Biochemist: One leucine, in a loop of the target, meets the starting nanobody's CDR1, CDR3 and framework all at once. The target is a nuclear transport factor 2 family protein from Streptomyces inhibens.

The target sequence is MPTEEIPAAQADLLHRMYEIFNTQDVDDLTRAEFHPDVDWPNVLEGKRIHGVDGVLAYWKRQFAVAHPLVRIEGMAAEQDGRIAVHVRQGLRDANGDHWSDGTIDHVYTFRDGKVAHMEVREGTGPA

The starting nanobody is QVQLQESGGGLVQPGGSLRLSCAASGSLSRLWYMGWYRQPPGKQREWVATISIFDKTLYADSVKGRFAISRDNAKNTVYLQMNDLKPEDTAVYYCNAIKLGRPSWGQGTQVTVSS

Structure prediction before any mutation:
């Protein structure tokens, strides 16, 4: 039987990373979760970001204009070794949390136990 | 689902000003971010400015202090006030809106800064 289960350490890292993003509690431990050569999408600015400092600076710029949220709704191992995280995007304001009608995929590549690449992939469309 | 229409482009001398408008129609709920991008001749499209649904703004370093993004929710319109224009600001300017993580784009408006 093939073992296509998601390694617990990688799943735990991803859950912790989104928790930090959602609470905006960025610190030096957040740096340790990324590969030094991490390649991350900057959706707001329409480009790719390279390096941990860049990713954290981008997150802080997002936090300056909104309180974005990401909720994990599932994870799946891809046959190529990547991990697809099924996420619902949200936004927090004074009236509470507001969630999108649909989902998207965040597809992760790990290297040396750390996040090395994330790709946003379109989900299956509205539920 | 979201349609965007830019206007306000044109030819202007260096040091001049232009105001771009982008009217949104269609499915307008949860447009969390709207923004402006530009594509200079022979170069890739680059980000200029973003405004959130809370009217908070971000700017590219190259335009800080010269450009101002704003929105009018009653008209579903986002604006880009461009001051102290320079030849390097010459580009096709595109409006975008991000809904549910998905961008929608306008067709663009040409801005040319030339003597």
């Amino acid at each position: 039987m093939p073992t296509e289960e998601i390694p617990a350490a990688q799943a735990d890292l991803l859950h912790r990373m989104y928790e930090i993003f959602n609470t905006q509690d960025v610190d030096d431990l957040t740096r340790a979760e990324f590969h030094p050569d991490v390649d991350w999408p900057n959706v707001l600015e329409g480009k790719r970001i390279h390096g941990v400092d860049g990713v954290l600076a981008y997150w802080k710029r997002q936090f300056a204009v909104a309180h974005p949220l990401v909720r994990i709704e599932g994870m799946a191992a891809e046959q190529d070794g990547r991990i697809a995280v099924h996420v619902r995007q949200g936004l927090r304001d004074a009236n509470g949390d507001h969630w999108s009608d649909g989902t998207i995929d965040h597809v992760y590549t790990f290297r040396d136990g750390k996040v090395a690449h994330m790709e946003v992939r379109e989900g299956t469309g509205p539920a | 689902q979201v349609q965007l229409q830019e206007s306000g482009g044109g030819l202007v001398q260096p040091g001049g000003s232009l105001r771009l408008s982008c009217a949104a129609s269609g499915s307008l709920s949860r447009l969390w971010y709207m923004g402006w991008y530009r594509q200079p001749p022979g170069k890739q499209r680059e980000w200029v400015a973003t405004i959130s649904i809370f009217d908070k703004t971000l700017y590219a370093d190259s335009v800080k202090g010269r450009f101002a993004i704003s929105r009018d929710n009653a008209k579903n319109t986002v604006y880009l006030q461009m001051n102290d224009l320079k030849p390097e600001d010459t580009a096709v300017y595109y409006c975008n809106a991000i809904k549910l993580g998905r961008p929608s784009w306008g067709q663009g408006t040409q801005v040319t800064v030339s003597s």

Structural biologist: Both chains are numbered sequentially, without an antibody scheme. All structures and binding changes here are computed, not measured. Each candidate is compared with the reference, the best design so far.

Biochemist: What does I53V/F54Y do in CDR2?

Structural biologist: Predicted affinity is lower. Binder Phe54 lies against target Ala66, Leu91 and Asp93, while Ile53 grazes Leu91. The swaps add a hydroxyl and remove a methyl, but without a reliable pose I can't say which matters.

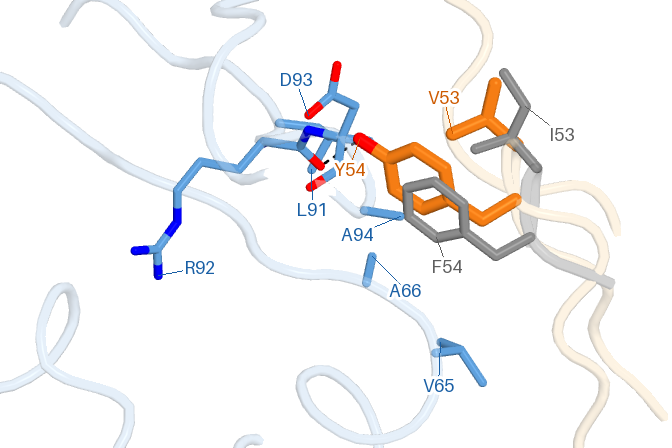
I53V/F54Y near target Ala66, Leu91 and Asp93, with old side chains gray, new ones orange and target residues blue. Dashes in these pictures mark polar contacts in a single prediction; a bond that most other predictions lack is treated as absent in the text.

Biochemist: And Y33I/I53E?

Structural biologist: That is expected to hurt badly. In CDR1, Tyr33 covers target Leu44 and Ala66. Losing its ring could be costly, as could placing a charge beside target Leu91, but the candidate has no dependable pose.

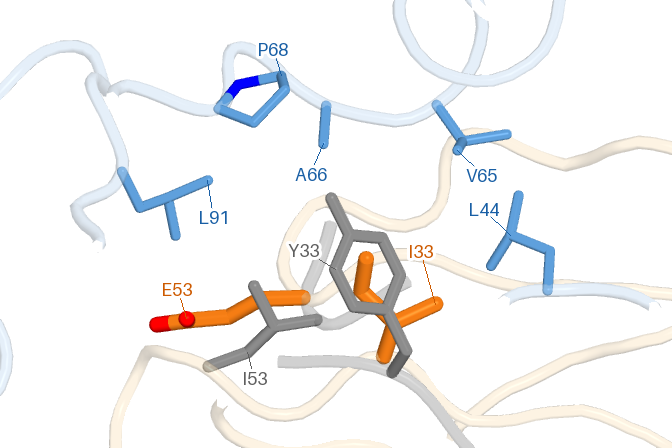
Y33I/I53E near target Leu44, Ala66 and Leu91.

Biochemist: How about I98M, in CDR3?

Structural biologist: Predicted affinity decreases. Binder Ile98 touches both Val43 and Leu44 of the target, whereas methionine keeps only Val43. The flexible chain seems to cover this hydrophobic pair less well.

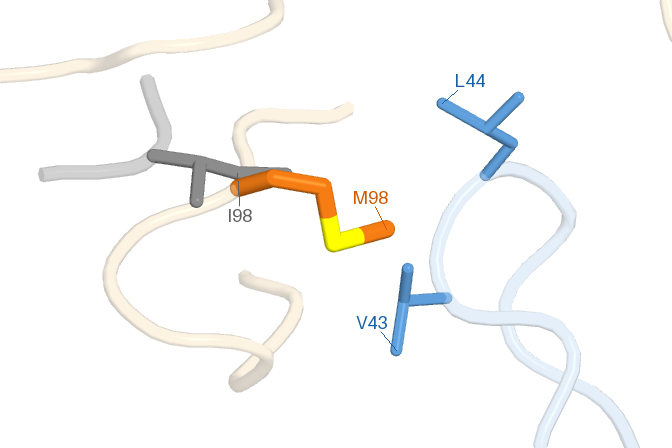
I98M beside target Val43 and Leu44.

Biochemist: What about S52R/I98L?

Structural biologist: It is predicted to diminish binding sharply. In CDR2, little Ser52 hydrogen-bonds to the backbone of target Val65, where arginine may not fit. Leucine also reshapes the side chain facing target Val43 and Leu44. The pose is uncertain, and either swap could be responsible.

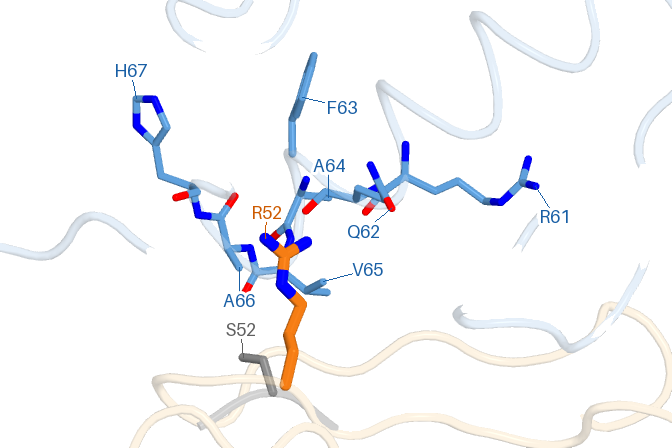
S52R near target Ala64, Val65 and Ala66, with the candidate laid onto the earlier pose.

Biochemist: And W32K, in CDR1?

Structural biologist: Predicted affinity is far lower, and no convincing pose emerges. Binder Trp32 spreads over the target strand from Gln89 to Leu91 and reaches Ser100. Glycine at target position 90 leaves a flat surface, which probably suits a broad ring better than a thin, charged chain.

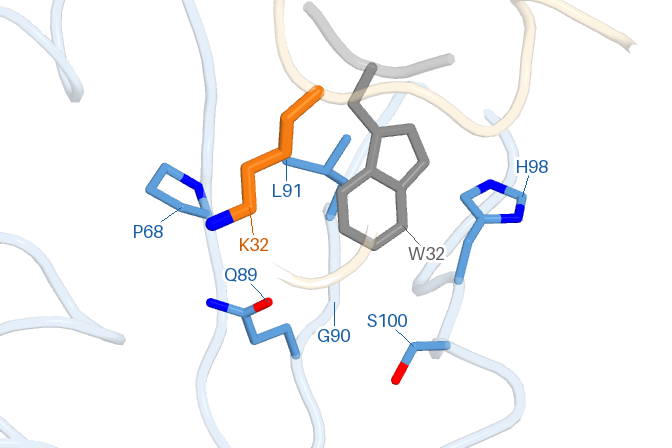
W32K beside target Gln89, Gly90 and Leu91.

Biochemist: What happens with G101S, in CDR3?

Structural biologist: It is expected to help. Binder Gly101 offers only a backbone hydrogen bond to target Gln89. Serine keeps that, adds a second bond to Gln89 and touches target Val43, which plausibly explains the gain. This becomes the reference.

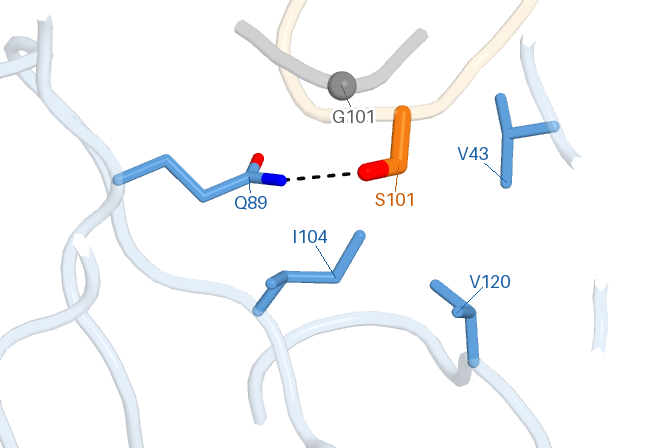
G101S near target Val43 and Gln89.

Biochemist: Then L58R/S101T?

Structural biologist: Predicted affinity decreases steeply, with no trustworthy pose. Binder Leu58, in CDR2, rests on target Arg61 and Val65, so arginine there could meet a like charge. Threonine's extra methyl might also crowd the spot by target Gln89. The two effects can't be separated.

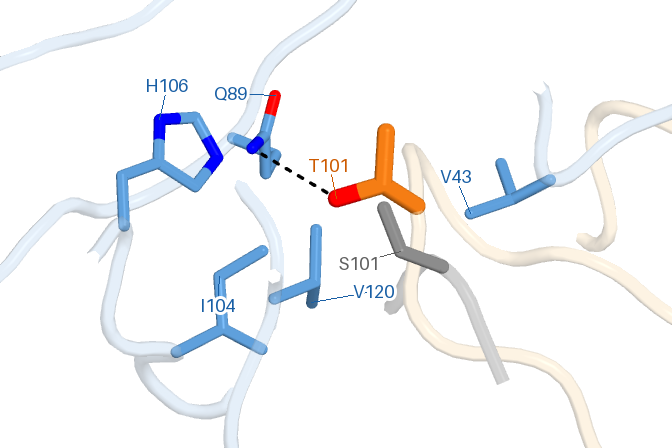
S101T near target Val43, Gln89 and Ile104.

Biochemist: And R102K, in CDR3?

Structural biologist: Predicted affinity is essentially unchanged. Lysine preserves the salt bridge from binder Arg102 to target Glu122, though it loses the packing there, and binder Leu100 leaves target Ser100. Either positive side chain seems to serve, and the reference keeps arginine.

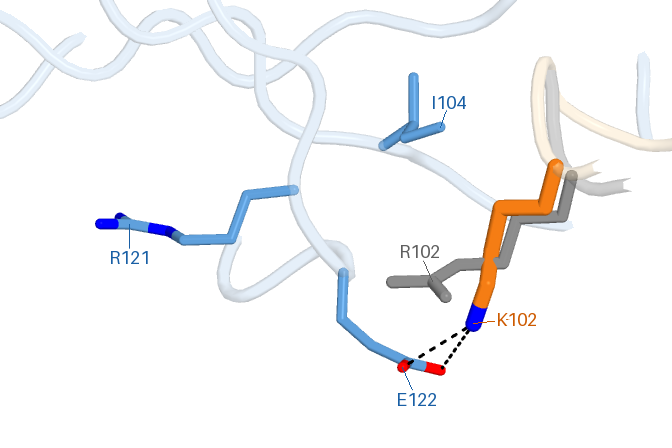
R102K beside target Glu122.

Biochemist: What does R30S/I98Y give?

Structural biologist: It is predicted to boost binding, and both swaps carry forward. In CDR1, Arg30 only brushed target His98, and serine makes no lasting contact. Binder Tyr98 covers target Val43 and Leu44, as isoleucine did. Binder Asn96 gains a hydrogen bond to target Leu44's backbone, and binder Tyr33 and Leu58 gain packing on the target helix, while framework Tyr37 and Trp47 lose some contacts. The interface appears to resettle, but neither swap can take the credit alone.

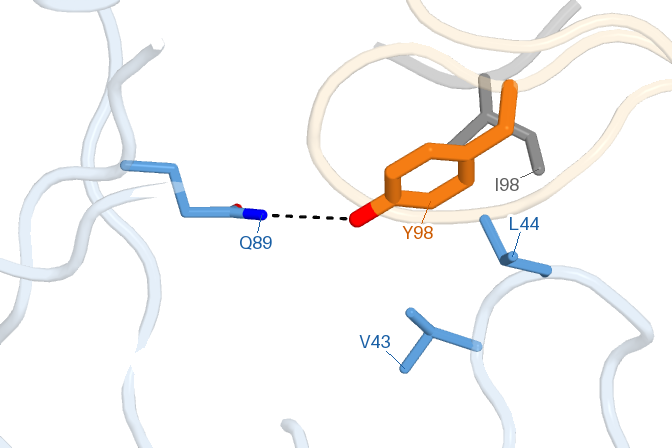
I98Y beside target Val43 and Leu44.

Biochemist: How does Y33Q fare?

Structural biologist: Predicted affinity is lower. Binder Tyr33 now spans target Leu44, Gln62, Val65 and Ala66. Glutamine keeps Leu44 and hydrogen-bonds to Gln62 but gives up the other two, so the bond apparently doesn't repay the lost packing.

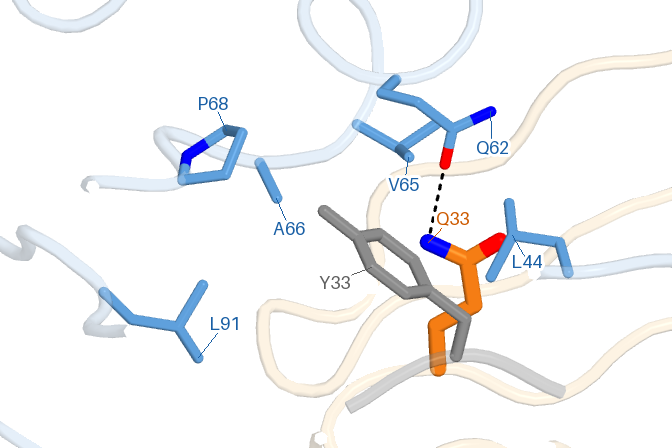
Y33Q among target Leu44, Gln62, Val65 and Ala66.

Biochemist: And Y33R?

Structural biologist: That is expected to hurt severely, and the pose is unreliable. Arginine would trade the ring for a charge in a largely nonpolar part of the target, near its Arg61, which is probably a poor match.

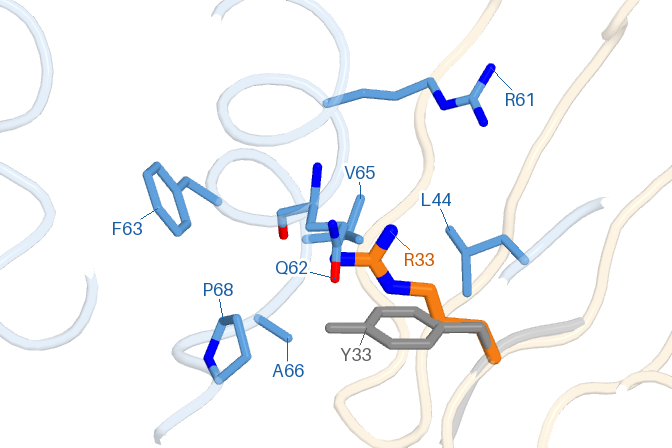
Y33R near target Leu44, Arg61 and Val65, with the candidate laid onto the earlier pose.

Biochemist: What about L100D, in CDR3?

Structural biologist: Predicted affinity increases. Binder Leu100 lay against target Gln89 and Gly102, with a backbone hydrogen bond to Gln89. Aspartate hydrogen-bonds to both Gln89 and Ser100 of the target, suggesting that this polar patch prefers an acceptor. Binder Ser101 also gains a bond to Gln89, and framework Tyr37 picks up target Leu44 as Tyr33 releases it. This is the new reference.

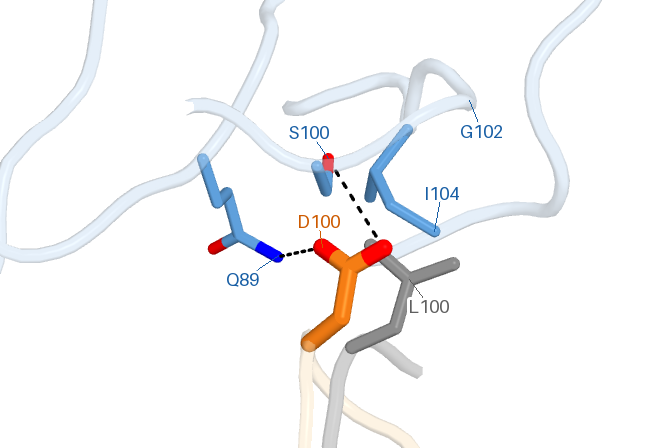
L100D near target Gln89, Ser100 and Gly102.

Biochemist: And W32S/D100N?

Structural biologist: Predicted affinity is much lower. Binder Ser32 hardly reaches target Leu91, leaving the strand uncovered. Binder Asn100 loses the bonds to target Gln89 and Ser100 and just skims Gly102. Both losses could matter, and fresh packing by binder Tyr33 and Phe54 doesn't appear to compensate.

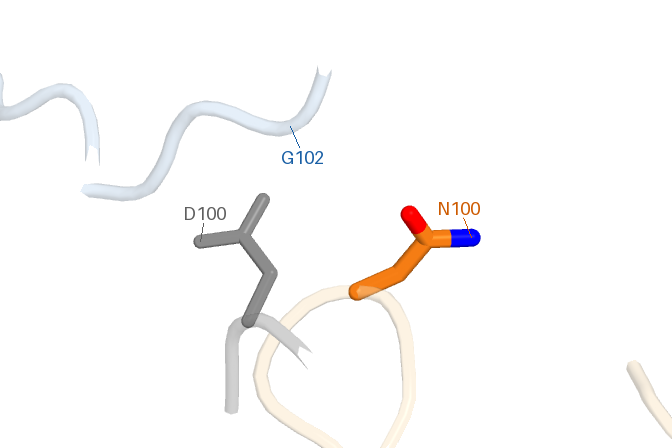
D100N near target Gly102, with the old binder laid onto the new pose.

Biochemist: What about L31I/W32S, both in CDR1?

Structural biologist: The pair is predicted to diminish binding greatly. The pose shifts, and binder position 31, previously without a stable contact, makes a backbone hydrogen bond to target His98. Binder Ser32 holds target Leu91 but loses Gln89 and Gly90. The missing tryptophan is a likely cause, given W32K, though serine never appears alone.

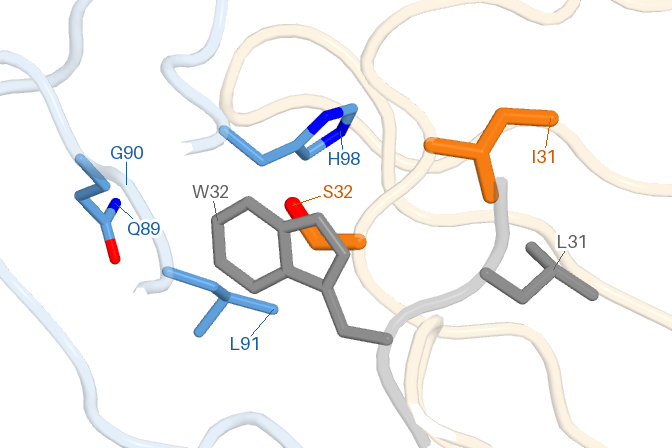
L31I/W32S near target Gln89, Gly90, Leu91 and His98.

Biochemist: How does F54R/R102Y do?

Structural biologist: It is expected to hurt a great deal. Binder position 54 loses its ring against target Ala66 and Leu91, and tyrosine cannot form a salt bridge with target Glu122. With no credible pose, nothing shows the new arginine pairing with target Asp93, or which swap costs more.

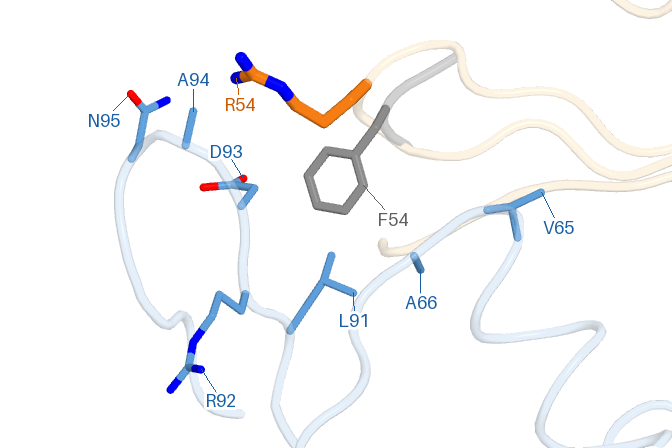
F54R near target Ala66, Leu91 and Asp93.

Biochemist: And Y33V/R102K?

Structural biologist: Predicted affinity decreases markedly. Binder Val33 gives up target Gln62, Val65 and Ala66 and scarcely meets Leu44. This time binder Lys102 has no steady partner, and Asp100 loses its hydrogen bonds too. Since R102K alone was neutral in an earlier reference, I suspect the lost ring, though the swaps may interact.

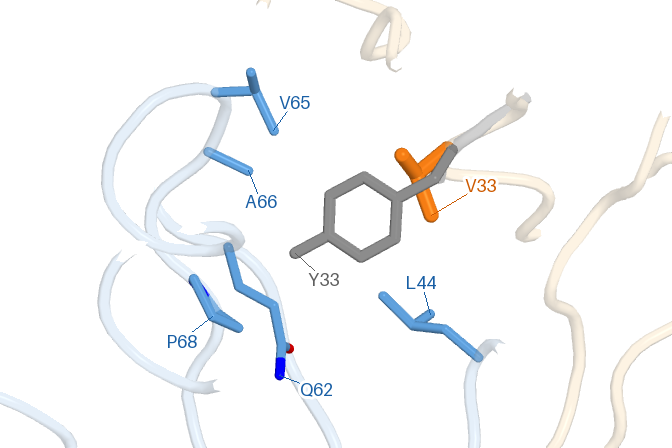
Y33V near target Leu44, Gln62, Val65 and Ala66.

Biochemist: Which design comes out best?

Structural biologist: The one carrying R30S/I98Y/L100D/G101S. Its predicted affinity is far higher than the starting nanobody's, and its interface is modelled with confidence.

Its sequence is QVQLQESGGGLVQPGGSLRLSCAASGSLSSLWYMGWYRQPPGKQREWVATISIFDKTLYADSVKGRFAISRDNAKNTVYLQMNDLKPEDTAVYYCNAYKDSRPSWGQGTQVTVSS

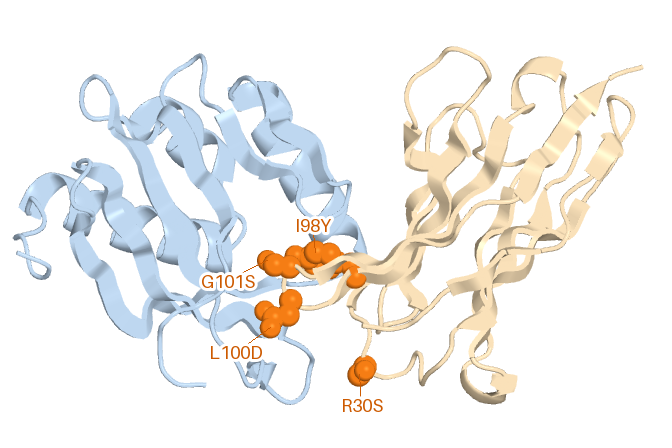
The final complex, with the target pale blue, the binder pale orange and side chains that differ from the start as orange spheres.

Biochemist: So what does this target want from a binder?

Structural biologist: The predictions favor aromatic cover with well-placed polar partners nearby. Binder Trp32 belongs on the target strand around Gly90, and Tyr33 on the helix at Gln62 and Val65. Binder Tyr98 covers target Val43 and Leu44, although it arrived with another swap. In CDR3, short polar side chains, Asp100 and Ser101, suit target Gln89, with the aspartate also reaching target Ser100, and a positive charge at binder position 102 matches target Glu122.

In CDR2, the best design retains small Ser52 against target Val65 and nonpolar Phe54 and Leu58, though these only ever changed in pairs with other swaps. Above all, the predictions argue against trading the rings at binder positions 32 and 33 for smaller or charged side chains, or giving up contact between position 98 and target Leu44.